# Tuning a minibinder against a cytochrome c domain

The target was a cytochrome c domain-containing protein from Rhodobacterales. Its binding site ran along an exposed helical stretch and onto a neighboring loop.

Target sequence: MRISLLVALALTATPSLSGEVPEGDADYGRELFSVLCVSCHNEDARGDERAPDIRGATIAAIRRGTSGMDSMQDFGFDEEQVLAMRAYLALLAD

Starting binder, 88 residues: RFLKAMAEIIKLNMEQILAEQDPERKRMMADFLQDILNNLLRFYAREIEEHREDEAKHRRLLAEQAEAEKIVAYYRQKIAEVRAELAQ

Predicted structure:
């Protein structure tokens, strides 16, 4: 409701947004999800016995799950792919 | 580029499969990679159908699909070799 605006540390995303995070960023996340994640997390990202519900997952959680820390696979996502996935999973949580 | 990123991710996953020591985990990783390969082909089939009216994009998707099919064929063979080894 209220957007408590401001953030003293919004520096992390600004330089990358204009050219490297286009308006279709969530669409890139959709593409990655539909190939890499859907078999275990299902089309709706709600998961099942094999894999958890990841809708609205944080960047840290996505980074952990795609880097092989405590999951079976290491996708080696770069920052743009992590941000793209976050954008898509947030849409699914809405 | 999406297909280039997929090729790099698939290669990384195959390298991890080959390095895995636990036969059960190795089998599960191979099964998962097979699902990824199937999903990649399904992705292009869907994209091509959805963009038939955009001539430039449709042509690009067809070219990418052909390249994706070569990638899928190569890794399907590698998975079959892994599965045969595990069946021993």

The binder's first two helices lay across the hydrophobic target residues L32, V35, L36 and F75, which were bordered by the polar R30, E31, S39, Q73 and D74. All structures and binding outcomes here are computed predictions, not measurements. Each step changed the binder and compared the variant with the parent sequence, the best design up to that point.

## Step 1: M6→Y, L12→N, D35→N, E47→D

This variant was predicted to bind worse and was dropped. In helix 1, Y6 gained hydrogen bonds to target E31 and L32 but lost methionine's contact with L36, while N12 let go of target D74 and F75. In helix 2, N35 only grazed target S39, and the shorter D47 lost the salt bridge to R30. The new hydrogen bonds apparently could not offset these losses.

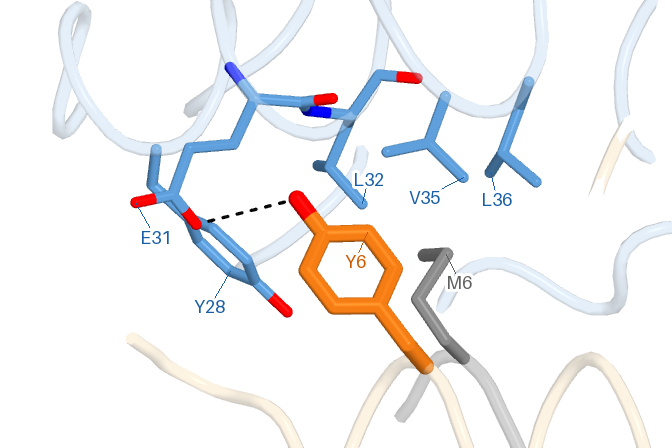
M6→Y beside target E31, L32, V35 and L36, with the old side chain gray, the new one orange and target residues blue. Each close-up shows one of several predicted models, with close polar atoms joined by dashes; a bond that most other predictions lack is treated as absent in the text.

## Step 2: L12→N, F32→N

The pair was predicted to be harmless, but the parent sequence stayed. N12 again left the target loop. In helix 2, N32 traded the aromatic ring's contacts with target C40 and F75 for a hydrogen bond to Q73. Binder I36 reached F75, perhaps compensating.

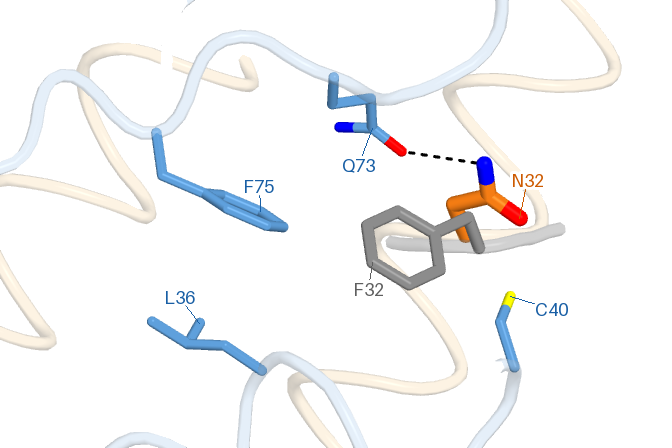
F32→N near target C40, Q73 and F75.

## Step 3: M6→I, E8→K, F32→M, D35→M

Predicted binding held level, so nothing was kept. I6, hydrophobic like methionine, still lay against target V35 and L36. M32 retained only target Q73, with binder I36 again covering F75. M35 stayed against target S39, and position 8 remained outside the interface.

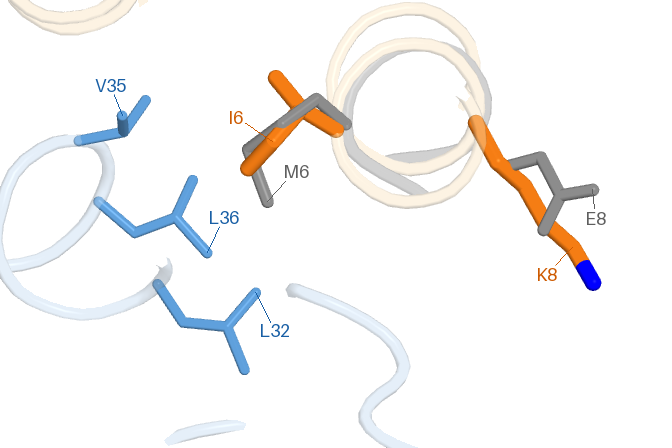
M6→I and E8→K, with target L32, V35 and L36.

## Step 4: M28→E, F43→N

These helix 2 changes were predicted to make little difference and were left behind. Position 28 had no lasting contact either way. The smaller N43 lost target E31 but still met V35, suggesting that the ring was dispensable.

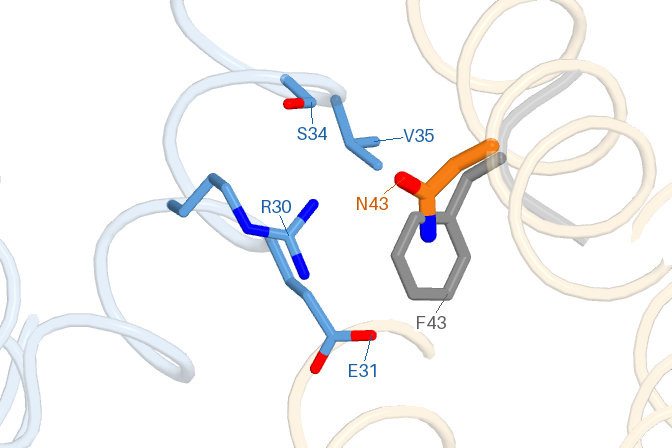
F43→N near target E31 and V35.

## Step 5: L40→E, R46→Y

The variant was predicted to bind about as well as the parent sequence, which was retained. Binder E40 touched target V35 as leucine had, plausibly through the nonpolar stem of its side chain. Further along helix 2, Y46 gave up only arginine's faint contact with target E43.

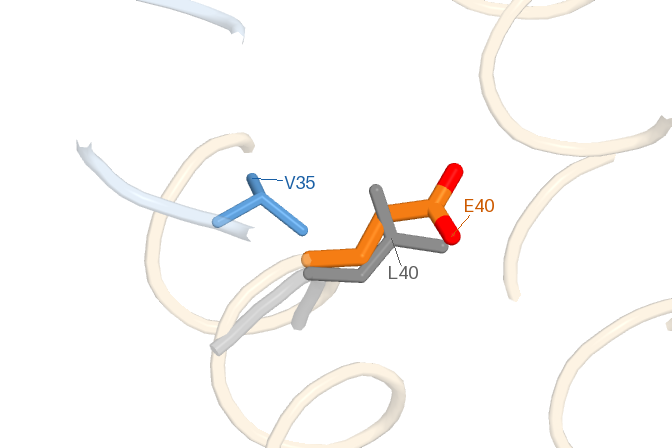
L40→E beside target V35.

## Step 6: I9→V, N13→Y, D35→A, E47→Y

Together these were predicted to be harmful and were discarded. In helix 1, the shorter V9 kept target L36 and F75 but fell short of F77, while Y13 leaned on Q73. A35 scarcely reached target S39, and the uncharged Y47 lost the R30 salt bridge. Thinner hydrophobic packing and the missing charge pair were both plausible causes.

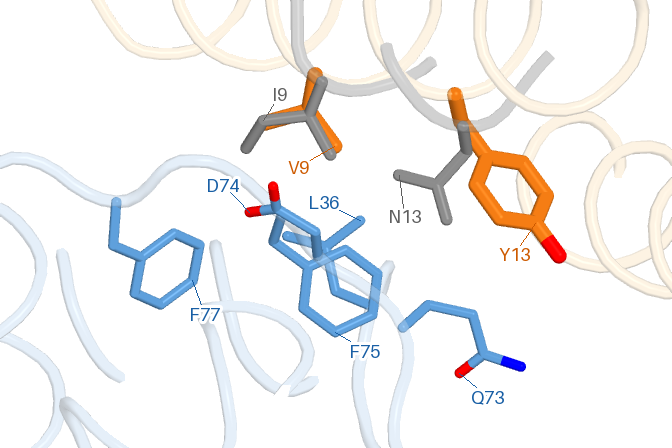
I9→V and N13→Y, with target L36, Q73, F75 and F77.

## Step 7: F32→H, D35→K

No real shift in binding was predicted, and the parent sequence stood. The polar ring of H32 stayed against target Q73 and F75 and added a hydrogen bond to Q73. K35 kept target S39 but brought a positive charge near R50, a potential repulsion.

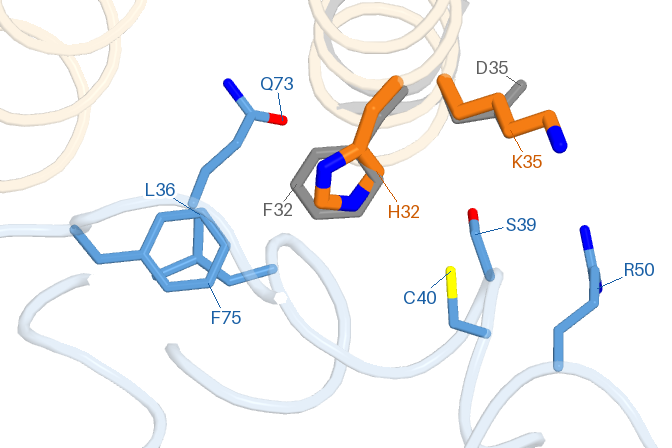
F32→H and D35→K, with target S39, R50, Q73 and F75.

## Step 8: N13→Q, H51→P, R60→Q, Q65→R

This variant was predicted to bind better and became the parent sequence. Binder N13 had only brushed the target loop. Q13, one methylene longer, hydrogen-bonded to target Q73 and the D74 backbone and rested against F75. The other changes, in a loop and helix 3, lay away from the target. Glutamine's reach was therefore the likeliest explanation, though it was not tested alone.

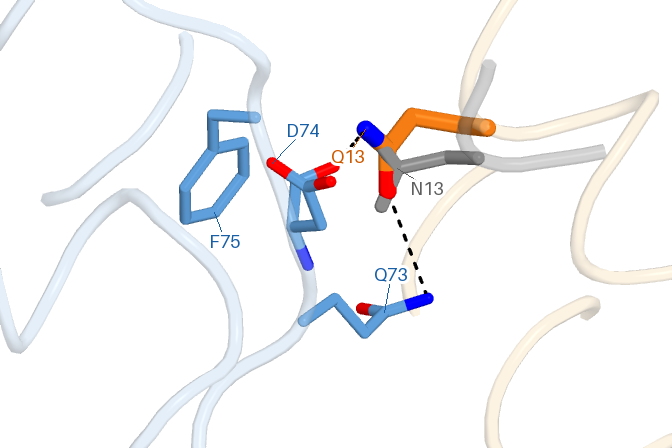
N13→Q beside target Q73, D74 and F75.

## Step 9: F2→V, I36→F, N39→V, E47→Y

Much worse binding was predicted, and the set was rejected. The variant could not be placed reliably on the target, so its contacts were unknown. In the parent sequence, F2 of helix 1 had covered target Y28, E31 and L32. From helix 2, I36 had met L36, N39 had hydrogen-bonded to S39 and the V35 backbone, and E47 had paired with R30. Valine could replace neither a broad ring nor an amide, but no single change could be blamed.

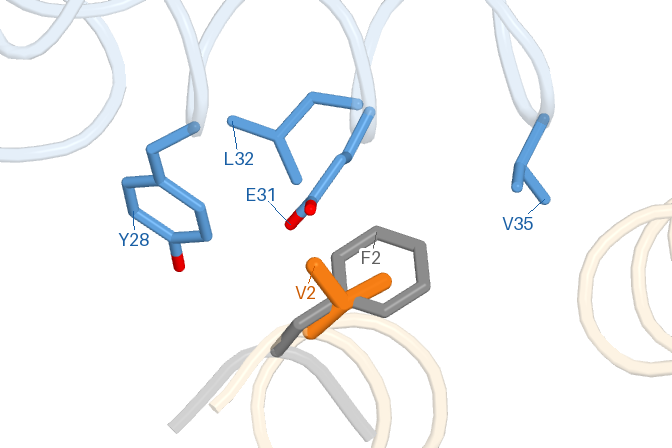
F2→V with target Y28, E31, L32 and V35.

## Step 10: P51→H, E53→R, R65→Q, E69→K

These changes were predicted to be harmless but were not adopted. All sat off the interface, in the loop or helix 3. Two reversed changes from step 8, which strengthened the case that Q13 lay behind that gain.

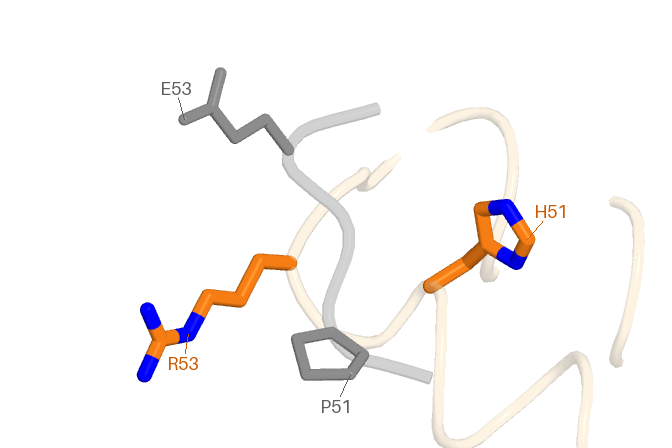
P51→H and E53→R, with the old binder laid onto the new pose and no target residue close enough to draw.

## Step 11: M6→A, Q13→N, R46→L, E47→D

The combination was predicted to bind worse and was set aside. The small A6 lost target V35 and L36, and N13 lost glutamine's hydrogen bonds to the loop. In the parent sequence, binder R46 and E47 had formed salt bridges with target E43 and R30. Neither the uncharged L46 nor the shorter D47 preserved these, so the cost may have been shared.

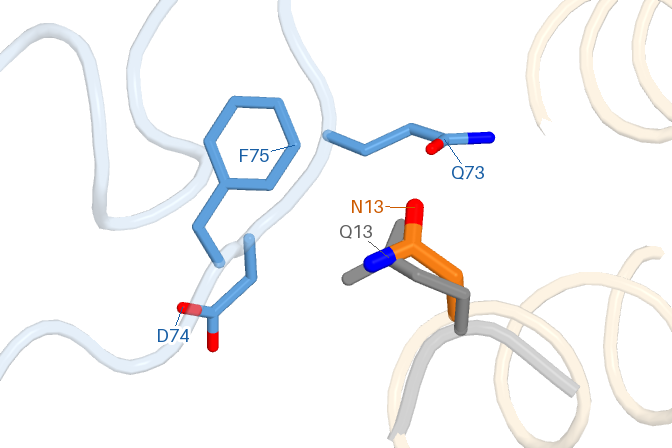
Q13→N beside target Q73, D74 and F75.

## Step 12: K4→P, E53→L

This pair was predicted to bind far better and was carried forward. Neither position, in helix 1 and the loop respectively, held contact with the target before or after. Elsewhere, binder M6 gained target L32 and binder R1 met E80, while E47 sat near the like-charged E31. Proline may have reshaped the start of helix 1, but the contacts did not explain so large a gain.

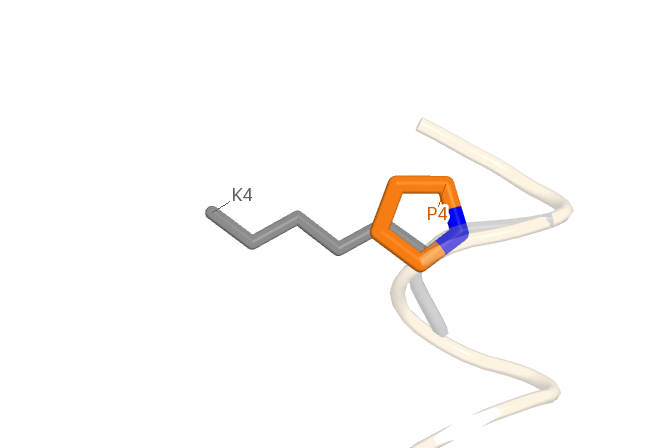
K4→P, with no target residue close enough to draw.

## Step 13: M28→E, E55→P

Binding was predicted to stay much the same, and so the parent sequence remained. Neither position, in helices 2 and 3, engaged the target with its old or new side chain.

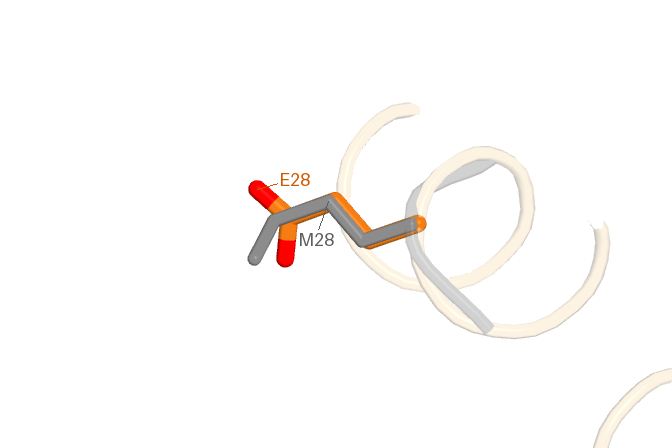
M28→E, with no target residue near enough to show.

## Step 14: R1→G, E50→A, D54→S, E55→P

The set was predicted to be helpful and became the parent sequence. Yet G1, at the binder's tip, surrendered arginine's salt bridges to target D25 and E80 and its contact with Y28. The other changes removed acidic side chains around the loop before helix 3, away from the interface. Less negative charge might suit this acidic target, but the contacts offered no explanation.

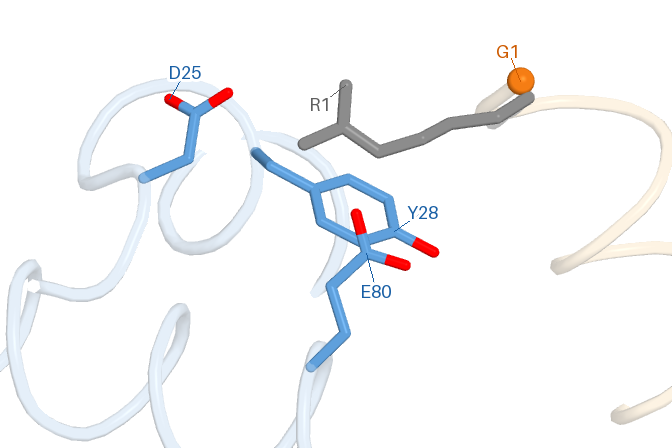
R1→G near target D25, Y28 and E80.

## Step 15: L12→Q, Q13→L

The swap was predicted to be neutral and was not kept. Q12 only skimmed target F75 and G76. L13 lost glutamine's hydrogen bonds but lay against target Q73 and F75, while binder Q16 gained a hydrogen bond to Q73. Nonpolar packing and a neighbor's help may have made up the difference.

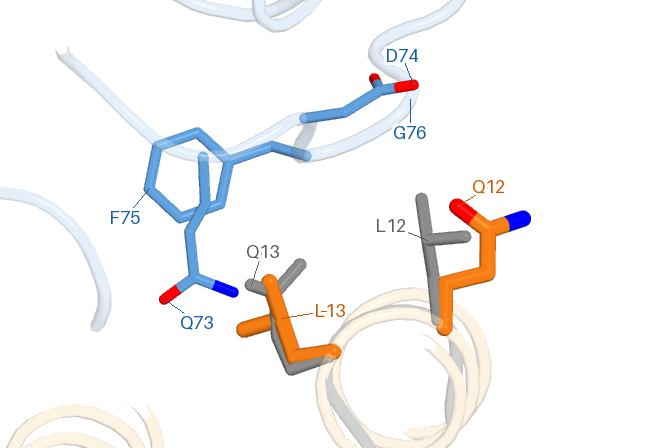
Q13→L and L12→Q, with target Q73, D74, F75 and G76.

## Step 16: F2→W, I9→Y, L12→V, R46→K

This variant was predicted to bind far worse and was discarded. W2 shifted from target L32 to V35, Y9 hydrogen-bonded to Q73 but lost F77, and V12 left the target loop. K46 preserved the salt bridge to target E43. Binder M6 also lost target L32, and Q16 lost D74, suggesting that the bulkier rings unseated helix 1.

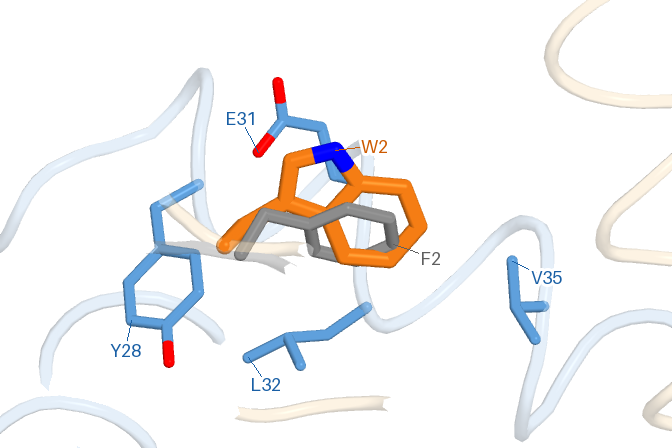
F2→W beside target Y28, E31, L32 and V35.

## Step 17: Q13→E, F32→A

The pair was predicted to be very harmful and was rejected; no dependable binding arrangement emerged. Binder Q13 and F32 had both contacted target Q73 and F75. Glutamate would lack glutamine's hydrogen-bond donor and bring negative charge near target D74, while alanine would leave a gap beside it. Either or both could have mattered.

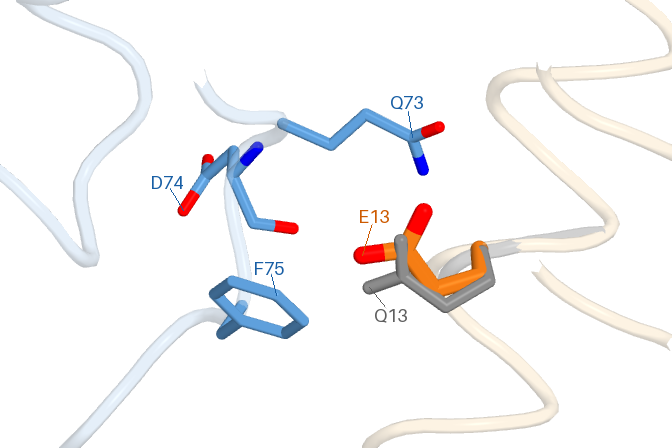
Q13→E with target Q73, D74 and F75, the variant laid onto the earlier design's pose.

## The resulting design

The best design came from step 14 and also carried the changes of steps 8 and 12. It was predicted to bind far better than the starting binder, with a confidently modeled interface.

Final sequence: GFLPAMAEIIKLQMEQILAEQDPERKRMMADFLQDILNNLLRFYAREIEAPRLSPAKHRQLLAERAEAEKIVAYYRQKIAEVRAELAQ

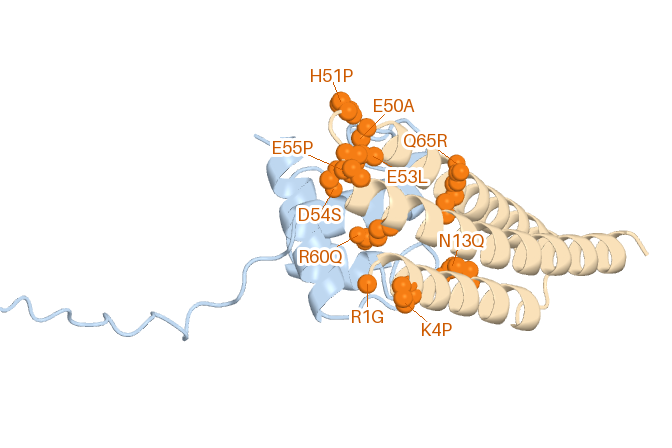
The whole final complex, with the target pale blue, the binder pale orange and side chains that differ from the start as orange spheres.

## What this target wants from a binder

The predictions favored well-fitted hydrophobic side chains along helix 1: F2 against target Y28 and L32, methionine or isoleucine at 6 against V35 and L36, and I9 against L36, F75 and F77. At binder position 13, they favored glutamine reaching target Q73 and the D74 backbone, though leucine was tolerated alongside Q12. Binder Q16 also held that backbone.

On helix 2, the favored design kept I36 against target L36, N39 hydrogen-bonded to V35 and S39, and R46 and E47 paired with E43 and R30. Binder positions 12, 35, 40 and 43 accepted varied chemistry, and 32 accepted asparagine, methionine or histidine. Changes off the interface, including P4 with L53, also accompanied predicted gains.

The predictions argued against resizing F2 or I9, putting alanine or tyrosine at 6, replacing E47, and combining E13 with A32. Each was tested only alongside other changes, so these are cautions about combinations rather than verdicts on single residues.